The target is a DUF1330 domain-containing protein from Mycolicibacterium.

Target sequence: MNGERPDLEALSRLPADRPVVMVNLMKFTAQGRDGYQRYVDEATPHLKRIGARVRYAGDRRESVLGSDVWWDAIMVVEYPSPQAFIDMVTDPGYRDAHRLRNDALERHELIATTAWS

Starting minibinder sequence: MSELEKRVEALKEYFGEEILEAFKRYAKIKKEKNLTPEEAAKYLSEEDKKFAPVFIRIEKKAKEDREAVEKLA

The two are predicted to dock like this:
Amino acid sequence: MNGERPDLEALSRLPADRPVVMVNLMKFTAQGRDGYQRYVDEATPHLKRIGARVRYAGDRRESVLGSDVWWDAIMVVEYPSPQAFIDMVTDPGYRDAHRLRNDALERHELIATTAWS
Amino acid sequence: MSELEKRVEALKEYFGEEILEAFKRYAKIKKEKNLTPEEAAKYLSEEDKKFAPVFIRIEKKAKEDREAVEKLA
């Protein structure tokens, strides 16, 4: 099921002139939560440089309604445009952060959304 | 290594080998026909066109990086 690679057609279909809010759903490896924190620390300057901001990050606790989910944590990041996201992930300076992220995650999904307001 | 080459390596690492091979095809077309990135994208196969927005963007960013370095010199 799990393409590790972003779907470029999906990215091309996003409105180019509007912010995109990326919902990261993540399941950590056994020691991955600490590794993910190292990723966050490494990624923060890149997010700031491109004008992105973390809107929310949190651990899964309880499924209050519905069935249980596969993910341990959610991180919601707003990018000012799809191009800003592309700029970050293709920046050579981001490669070390990307490797930290991949090493920390057993499973992940990245879902593009647009805000209701 | 040129600014473009650095970004192409990052592209390969994030998106994988399929996009690198597509970039090579794009780059060959662009060079042979002496085109802008946007013009070259129009020549891509249906399968390669999904990568075009990324190719155009990384070329723009590589140009910006190159110009920024030149101003510091």

All structures and all effects on binding described here are computed, not measured.

## Candidate 1

Q: Binder L11 grazes target T90, while binder Y14 lies against target P6, F85, V89 and H98 and makes a backbone hydrogen bond to R5. What do L11F and Y14F do?

A: The pair ranks better and becomes the parent sequence. F11 reaches target L8 and T90, and F14 keeps its packing but loses the hydrogen bond. Removing a hydroxyl may suit this largely nonpolar patch, though either mutation could be responsible.

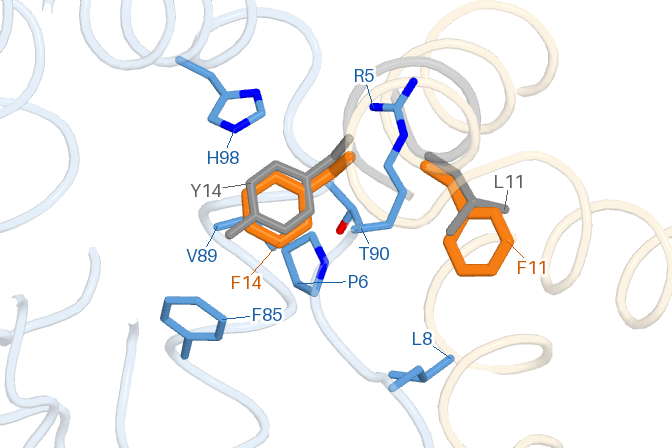
Y14F and L11F (old side chains gray, new orange) are shown with target P6, L8, F85, V89, T90 and H98 (blue). These views use one predicted model apiece and draw its polar contacts as dashes; the discussion ignores those that don't recur across predictions.

## Candidate 2

Q: Binder E13 forms salt bridges with target R95 and R99, and loop residue G16 brushes target R5. How do E13Y and G16D fare?

A: They are predicted to be very damaging. Y13 hydrogen-bonds to target H98 and N102, but the salt bridges vanish and binder F14 loses target P6 and F85. The new bonds probably cannot repay those losses.

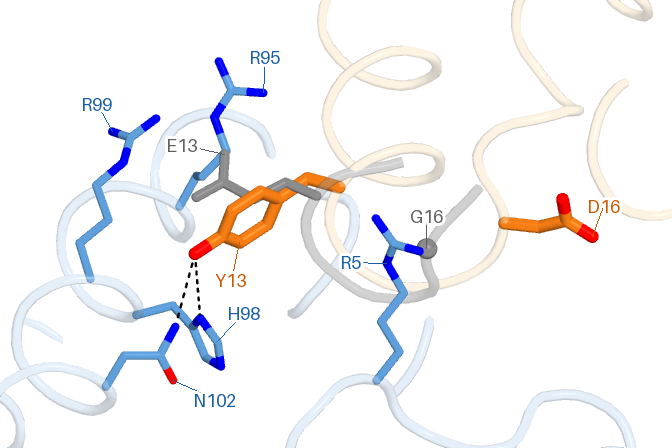
E13Y and G16D are shown with target R5, R95, H98, R99 and N102.

## Candidate 3

Q: Binder R7, in helix 1, rests on target P92, while binder I56, in helix 4, has no stable target contact. What follows from R7Y and I56V?

A: The mutations are predicted to be beneficial, and both carry forward. Y7 still meets target P92, and V56 stays off the interface. Aromatic rings pack well against proline, a plausible but unisolated explanation.

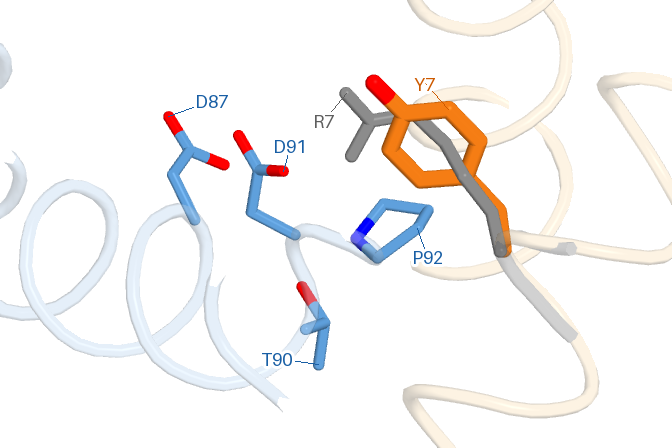
R7Y appears beside target D87, T90, D91 and P92.

## Candidate 4

Q: In helix 1, binder K6 touches target P92 and binder E9 skims target R95. What about K6F and E9V?

A: This candidate ranks far worse, with no reliable model of the complex. Trading two charged, helix-friendly residues for hydrophobic ones may suit this edge of the site poorly.

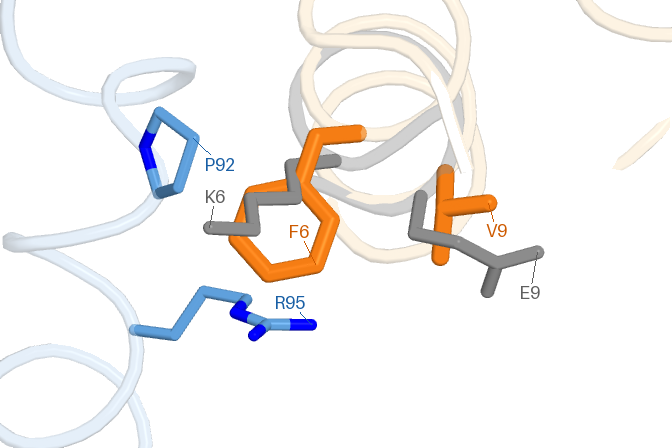
K6F and E9V appear with target P92 and R95.

## Candidate 5

Q: Binder K12 lightly touches target R5, and binder F14 sits against target P6, F85, V89 and H98. How do K12E and F14Y compare with the parent sequence?

A: They rank worse. E12 gains a backbone hydrogen bond to target R5 and Y14 keeps the same neighbors, but binder K50 and F51 lose target E9 and L8, respectively. As in candidate 1, phenylalanine seems preferable at 14, although neither comparison isolates it.

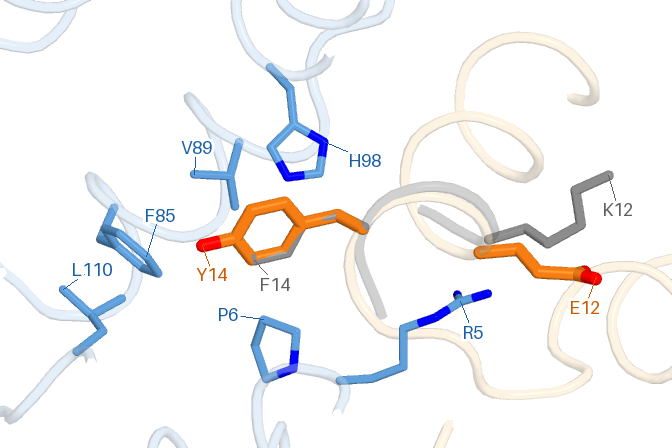
F14Y and K12E are drawn with target R5, P6, F85, V89 and H98.

## Candidate 6

Q: Binder E13 pairs with target R95 and R99, binder F15 contacts target P6, L8, L11, V89 and T90, and binder F51 meets target L8. What do E13S, F15L and F51I do?

A: They are predicted to be highly deleterious, and the binder cannot be placed with confidence. Removing a charge and two rings probably undermines both salt bridging and hydrophobic packing.

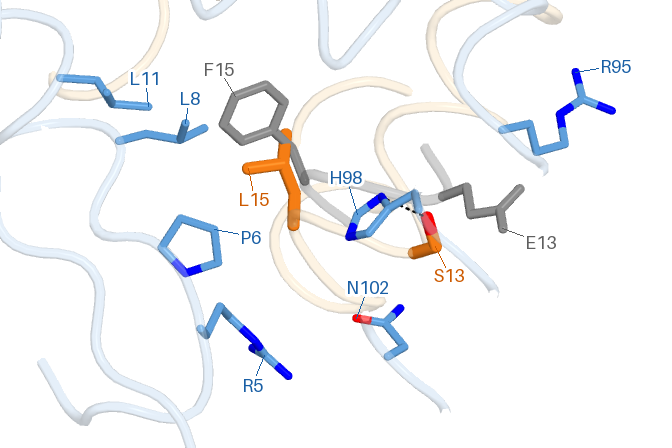
F15L and E13S are shown with target R5, P6, L8, L11 and R95.

## Candidate 7

Q: Binder Y7 covers target P92, and binder F15 occupies the patch around target L8 and V89. What is the effect of Y7D and F15T?

A: Binding is predicted to weaken sharply, and no dependable pose emerges. Small polar side chains are probably poor covers for these nonpolar surfaces.

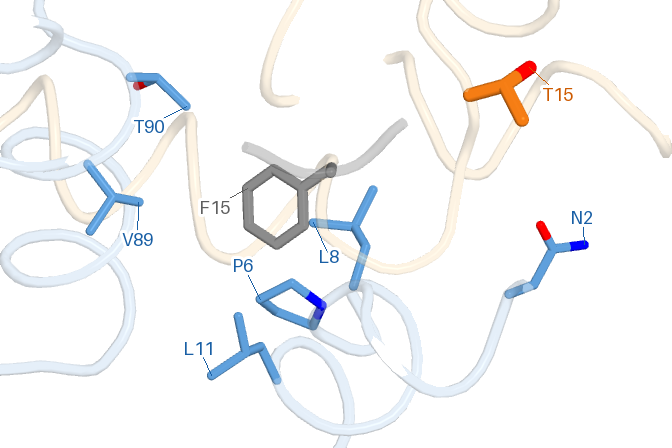
F15T is overlaid on the parent's pose near target P6, L8, L11 and V89.

## Candidate 8

Q: Binder F14 nestles by target F85 and V89, while binder R57 touches target Q83 and forms a salt bridge with D87. How do F14K and R57Q fare?

A: They rank far worse, leaving the binding mode uncertain. Lysine would bring charge into a hydrophobic patch and glutamine would forfeit the salt bridge, so either could be costly.

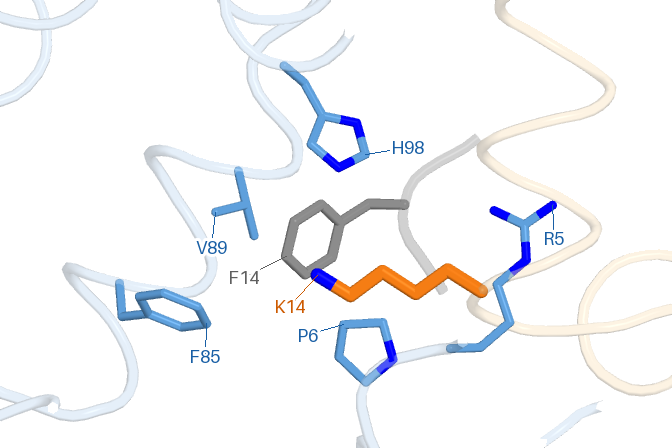
F14K is overlaid on the parent's pose near target P6, F85, V89 and H98.

## Candidate 9

Q: Binder Y7 meets target P92, binder A10 lies against target T90, P92 and R95, and binder F15 covers the target's L8 patch. What follows from Y7L, A10T and F15Y?

A: The trio is predicted to be very harmful and yields no trustworthy complex. Branched threonine may crowd position 10, or the added hydroxyl at 15 may be hard to bury.

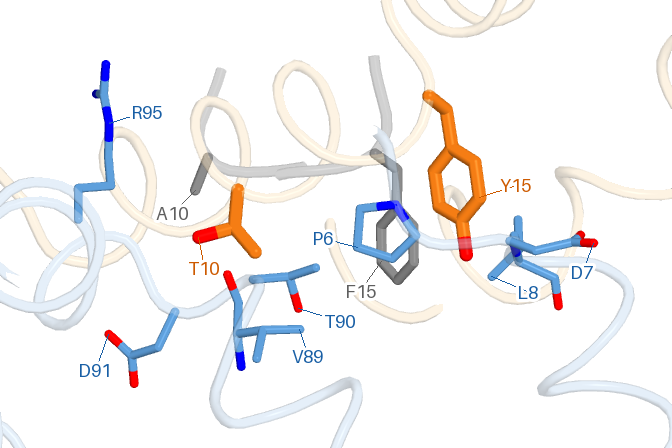
F15Y and A10T are overlaid on the parent's pose near target L8, V89, T90 and R95.

## Candidate 10

Q: Binder E13 bridges target R95 and R99, and binder F51 leans on target L8. What do E13Q and F51Y do?

A: The candidate ranks far worse. Q13 hydrogen-bonds to target R95 and H98 but makes no salt bridges, while Y51 still touches target L8. This suggests the charge at 13 matters, though the new hydroxyl may contribute.

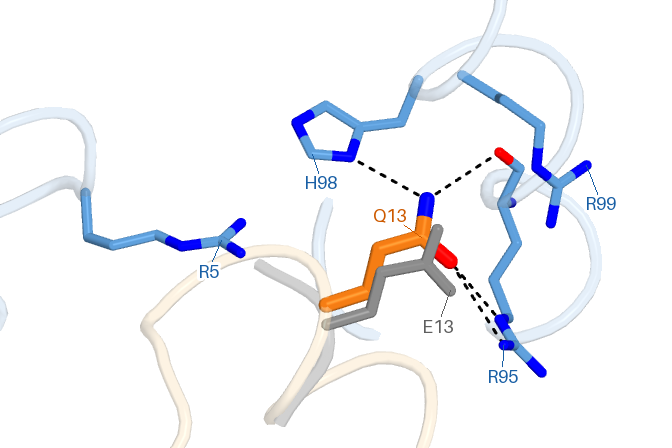
E13Q appears with target R5, R95, H98 and R99.

## Candidate 11

Q: Binder F11 contacts target L8 and T90, binder K12 grazes target R5, and binder E18, in helix 2, has no lasting target contact. What about F11L, K12H and E18S?

A: Together they are predicted to be advantageous, giving the new parent sequence. L11 only brushes target T90, H12 makes a backbone hydrogen bond to target R5, and S18 stays off the interface. Binder E9 gains a salt bridge to target R95, and binder I19 and F51 reach target L8 and E9, respectively. The smaller leucine may let its neighbors settle closer, and F11 is evidently dispensable.

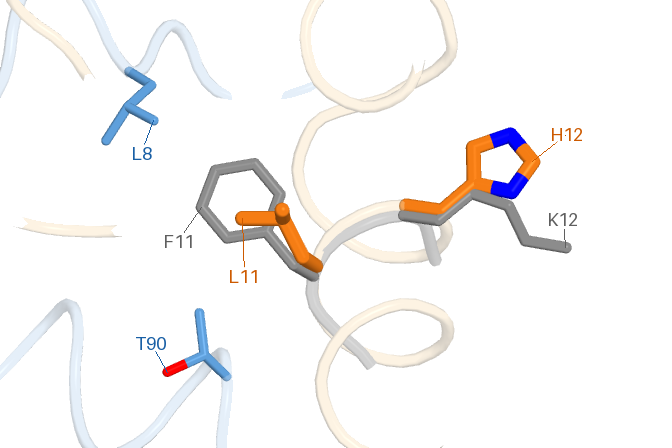
F11L and K12H are drawn with target L8 and T90.

## Candidate 12

Q: Binder F14 and F15 together cover target P6, L8, L11, F85, V89 and H98. What is the effect of F14Y and F15Y?

A: They are predicted to weaken binding greatly, with no convincing placement. Y14 allowed a pose in candidate 5, so suspicion falls on burying a second hydroxyl at 15.

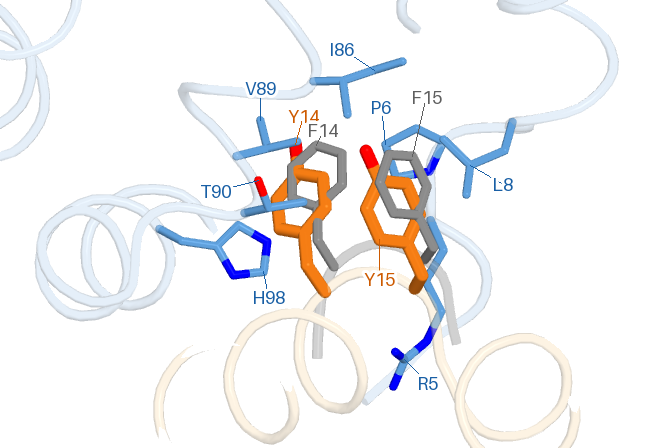
F15Y and F14Y are shown with target P6, L8, I86, V89 and H98.

## Candidate 13

Q: Binder Y7 touches target P92, binder A10 abuts target T90 and R95, and binder K33 lacks a steady target contact. How do Y7V, A10V and K33H fare?

A: They rank far worse, and the complex is unresolved. As with threonine earlier, a branched residue may not fit at 10, but both candidates also remove Y7.

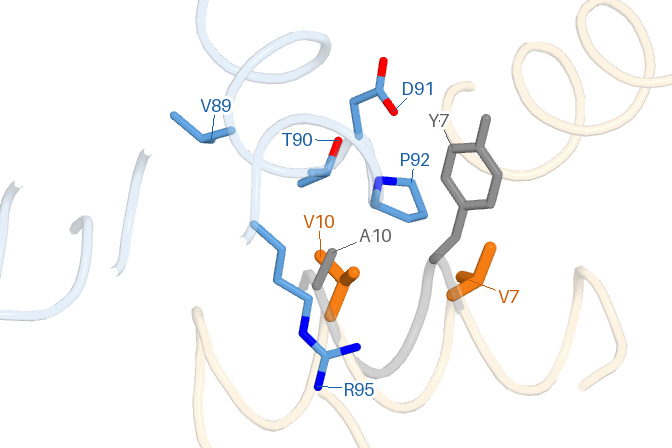
A10V and Y7V appear with target T90, P92 and R95.

## Candidate 14

Q: Binder F14 contacts target P6, F85, V89 and H98, and binder I19, in helix 2, touches target L8. What do F14H and I19M do?

A: The pair is predicted to be strongly deleterious. M19 retains target L8, but H14 misses target F85 and binder F15 loses target L11. The smaller, more polar ring probably fills the patch less well.

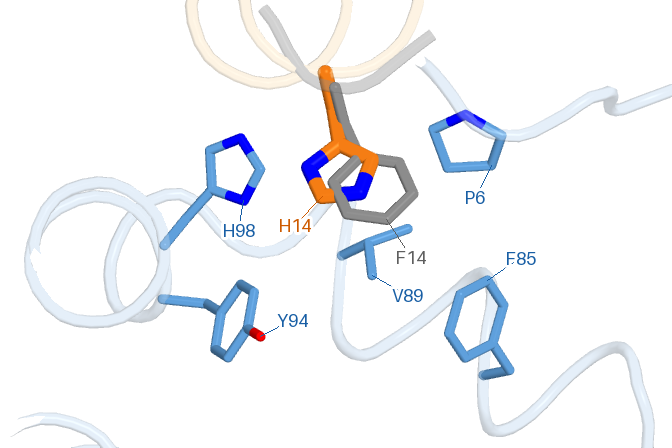
F14H is drawn with target P6, F85, V89, Y94 and H98.

## Candidate 15

Q: Binder Y7, F14 and I19 rest on target P92, the F85 patch and L8, respectively. What follows from Y7L, F14Y and I19N?

A: This combination ranks far worse and gives no reliable pose. Added polarity at two hydrophobic contacts is a likely cause, perhaps compounded by losing the ring at 7.

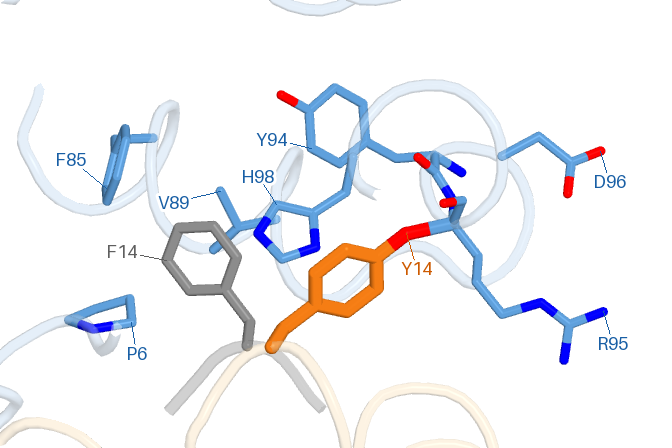
F14Y appears with target P6, F85, V89 and H98.

## Candidate 16

Q: Binder L11 skims target T90, and binder K61, in helix 4, lies against target D87. What about L11Y and K61I?

A: They are predicted to be very damaging. Y11 reaches target L8 and T90, but I61 loses target D87 and binder I19 loses target L8. Phenylalanine was accommodated at 11, so the hydroxyl or the missing lysine seems a likelier cause than bulk alone.

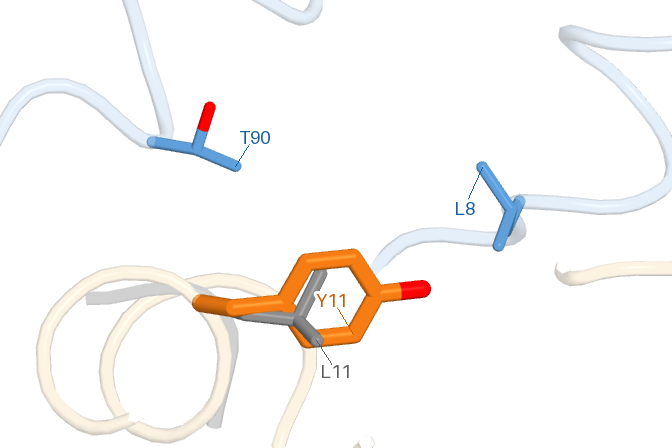
L11Y is shown beside target L8 and T90.

## Candidate 17

Q: Binder H12 has a backbone hydrogen bond to target R5, which binder G16 just touches. How do H12R and G16D fare?

A: They rank far worse. R12 keeps the bond and D16 rests against target R5, so the contacts offer little explanation. Candidate 2 also contains G16D, hinting that the loop needs glycine's backbone freedom.

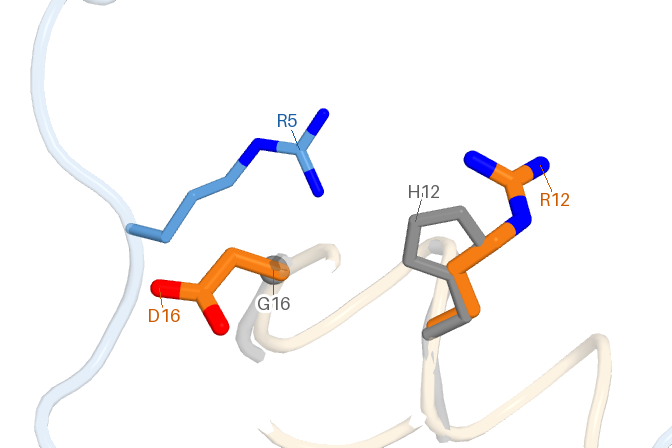
H12R and G16D are drawn with target R5.

## Candidate 18

Q: Binder I19 and F51 both contact target L8, and F51 also meets target E9. What do I19R and F51E do?

A: They are predicted to be severely harmful, with no credible pose. Charges around a leucine are probably unfavorable, and E51 may also repel target E9.

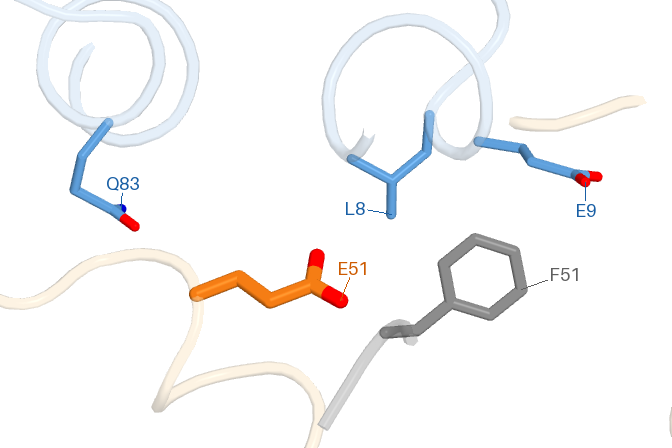
F51E is overlaid on the parent's pose near target L8, E9 and Q83.

## Candidate 19

Q: Binder H12 makes a backbone hydrogen bond to target R5, and binder I58, in helix 4, grazes target T90. What is the effect of H12F and I58L?

A: The candidate ranks far worse. L58 settles against target T90, but F12 has no stable target contact. The lost bond may matter, although earlier parent sequences lacked it, so the explanation is incomplete.

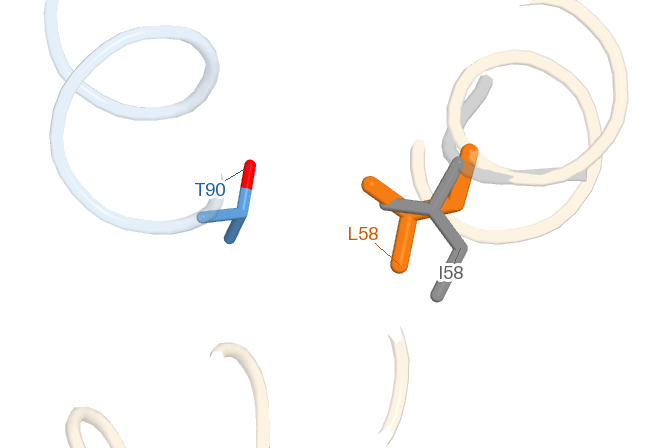
I58L appears beside target T90.

## The resulting design

Candidate 11 is the best overall and ranks far better than the start. It carries R7Y, K12H, Y14F, E18S and I56V, with position 11 back to leucine.

Final sequence: MSELEKYVEALHEFFGESILEAFKRYAKIKKEKNLTPEEAAKYLSEEDKKFAPVFVRIEKKAKEDREAVEKLA

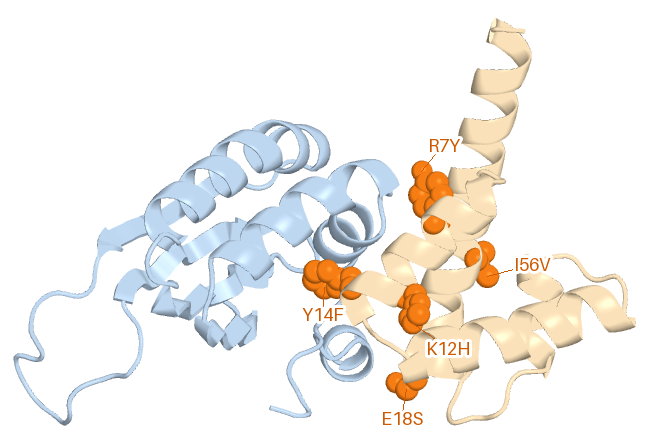
The whole complex shows the target in pale blue and the binder in pale orange, with side chains that differ from the start as orange spheres.

Because mutations always come in groups, preferences at single positions are inferences. The predictions favor a hydrophobic center, with binder F14 and F15 covering target P6, L8, L11, F85 and V89, and nonpolar binder I19, F51 and V54 surrounding target L8. Along helix 1, they favor an aromatic residue at 7 against target P92 and a small alanine at 10 against target T90 and R95.

Around that center they favor complementary charges: binder E9 and E13 at target R95, E13 also at R99, binder K50 at target E9, and binder R57 and K61 at target D87. They argue against hydroxyls or charges in the hydrophobic center, branching at binder position 10, neutralizing E13 and replacing G16 with aspartate.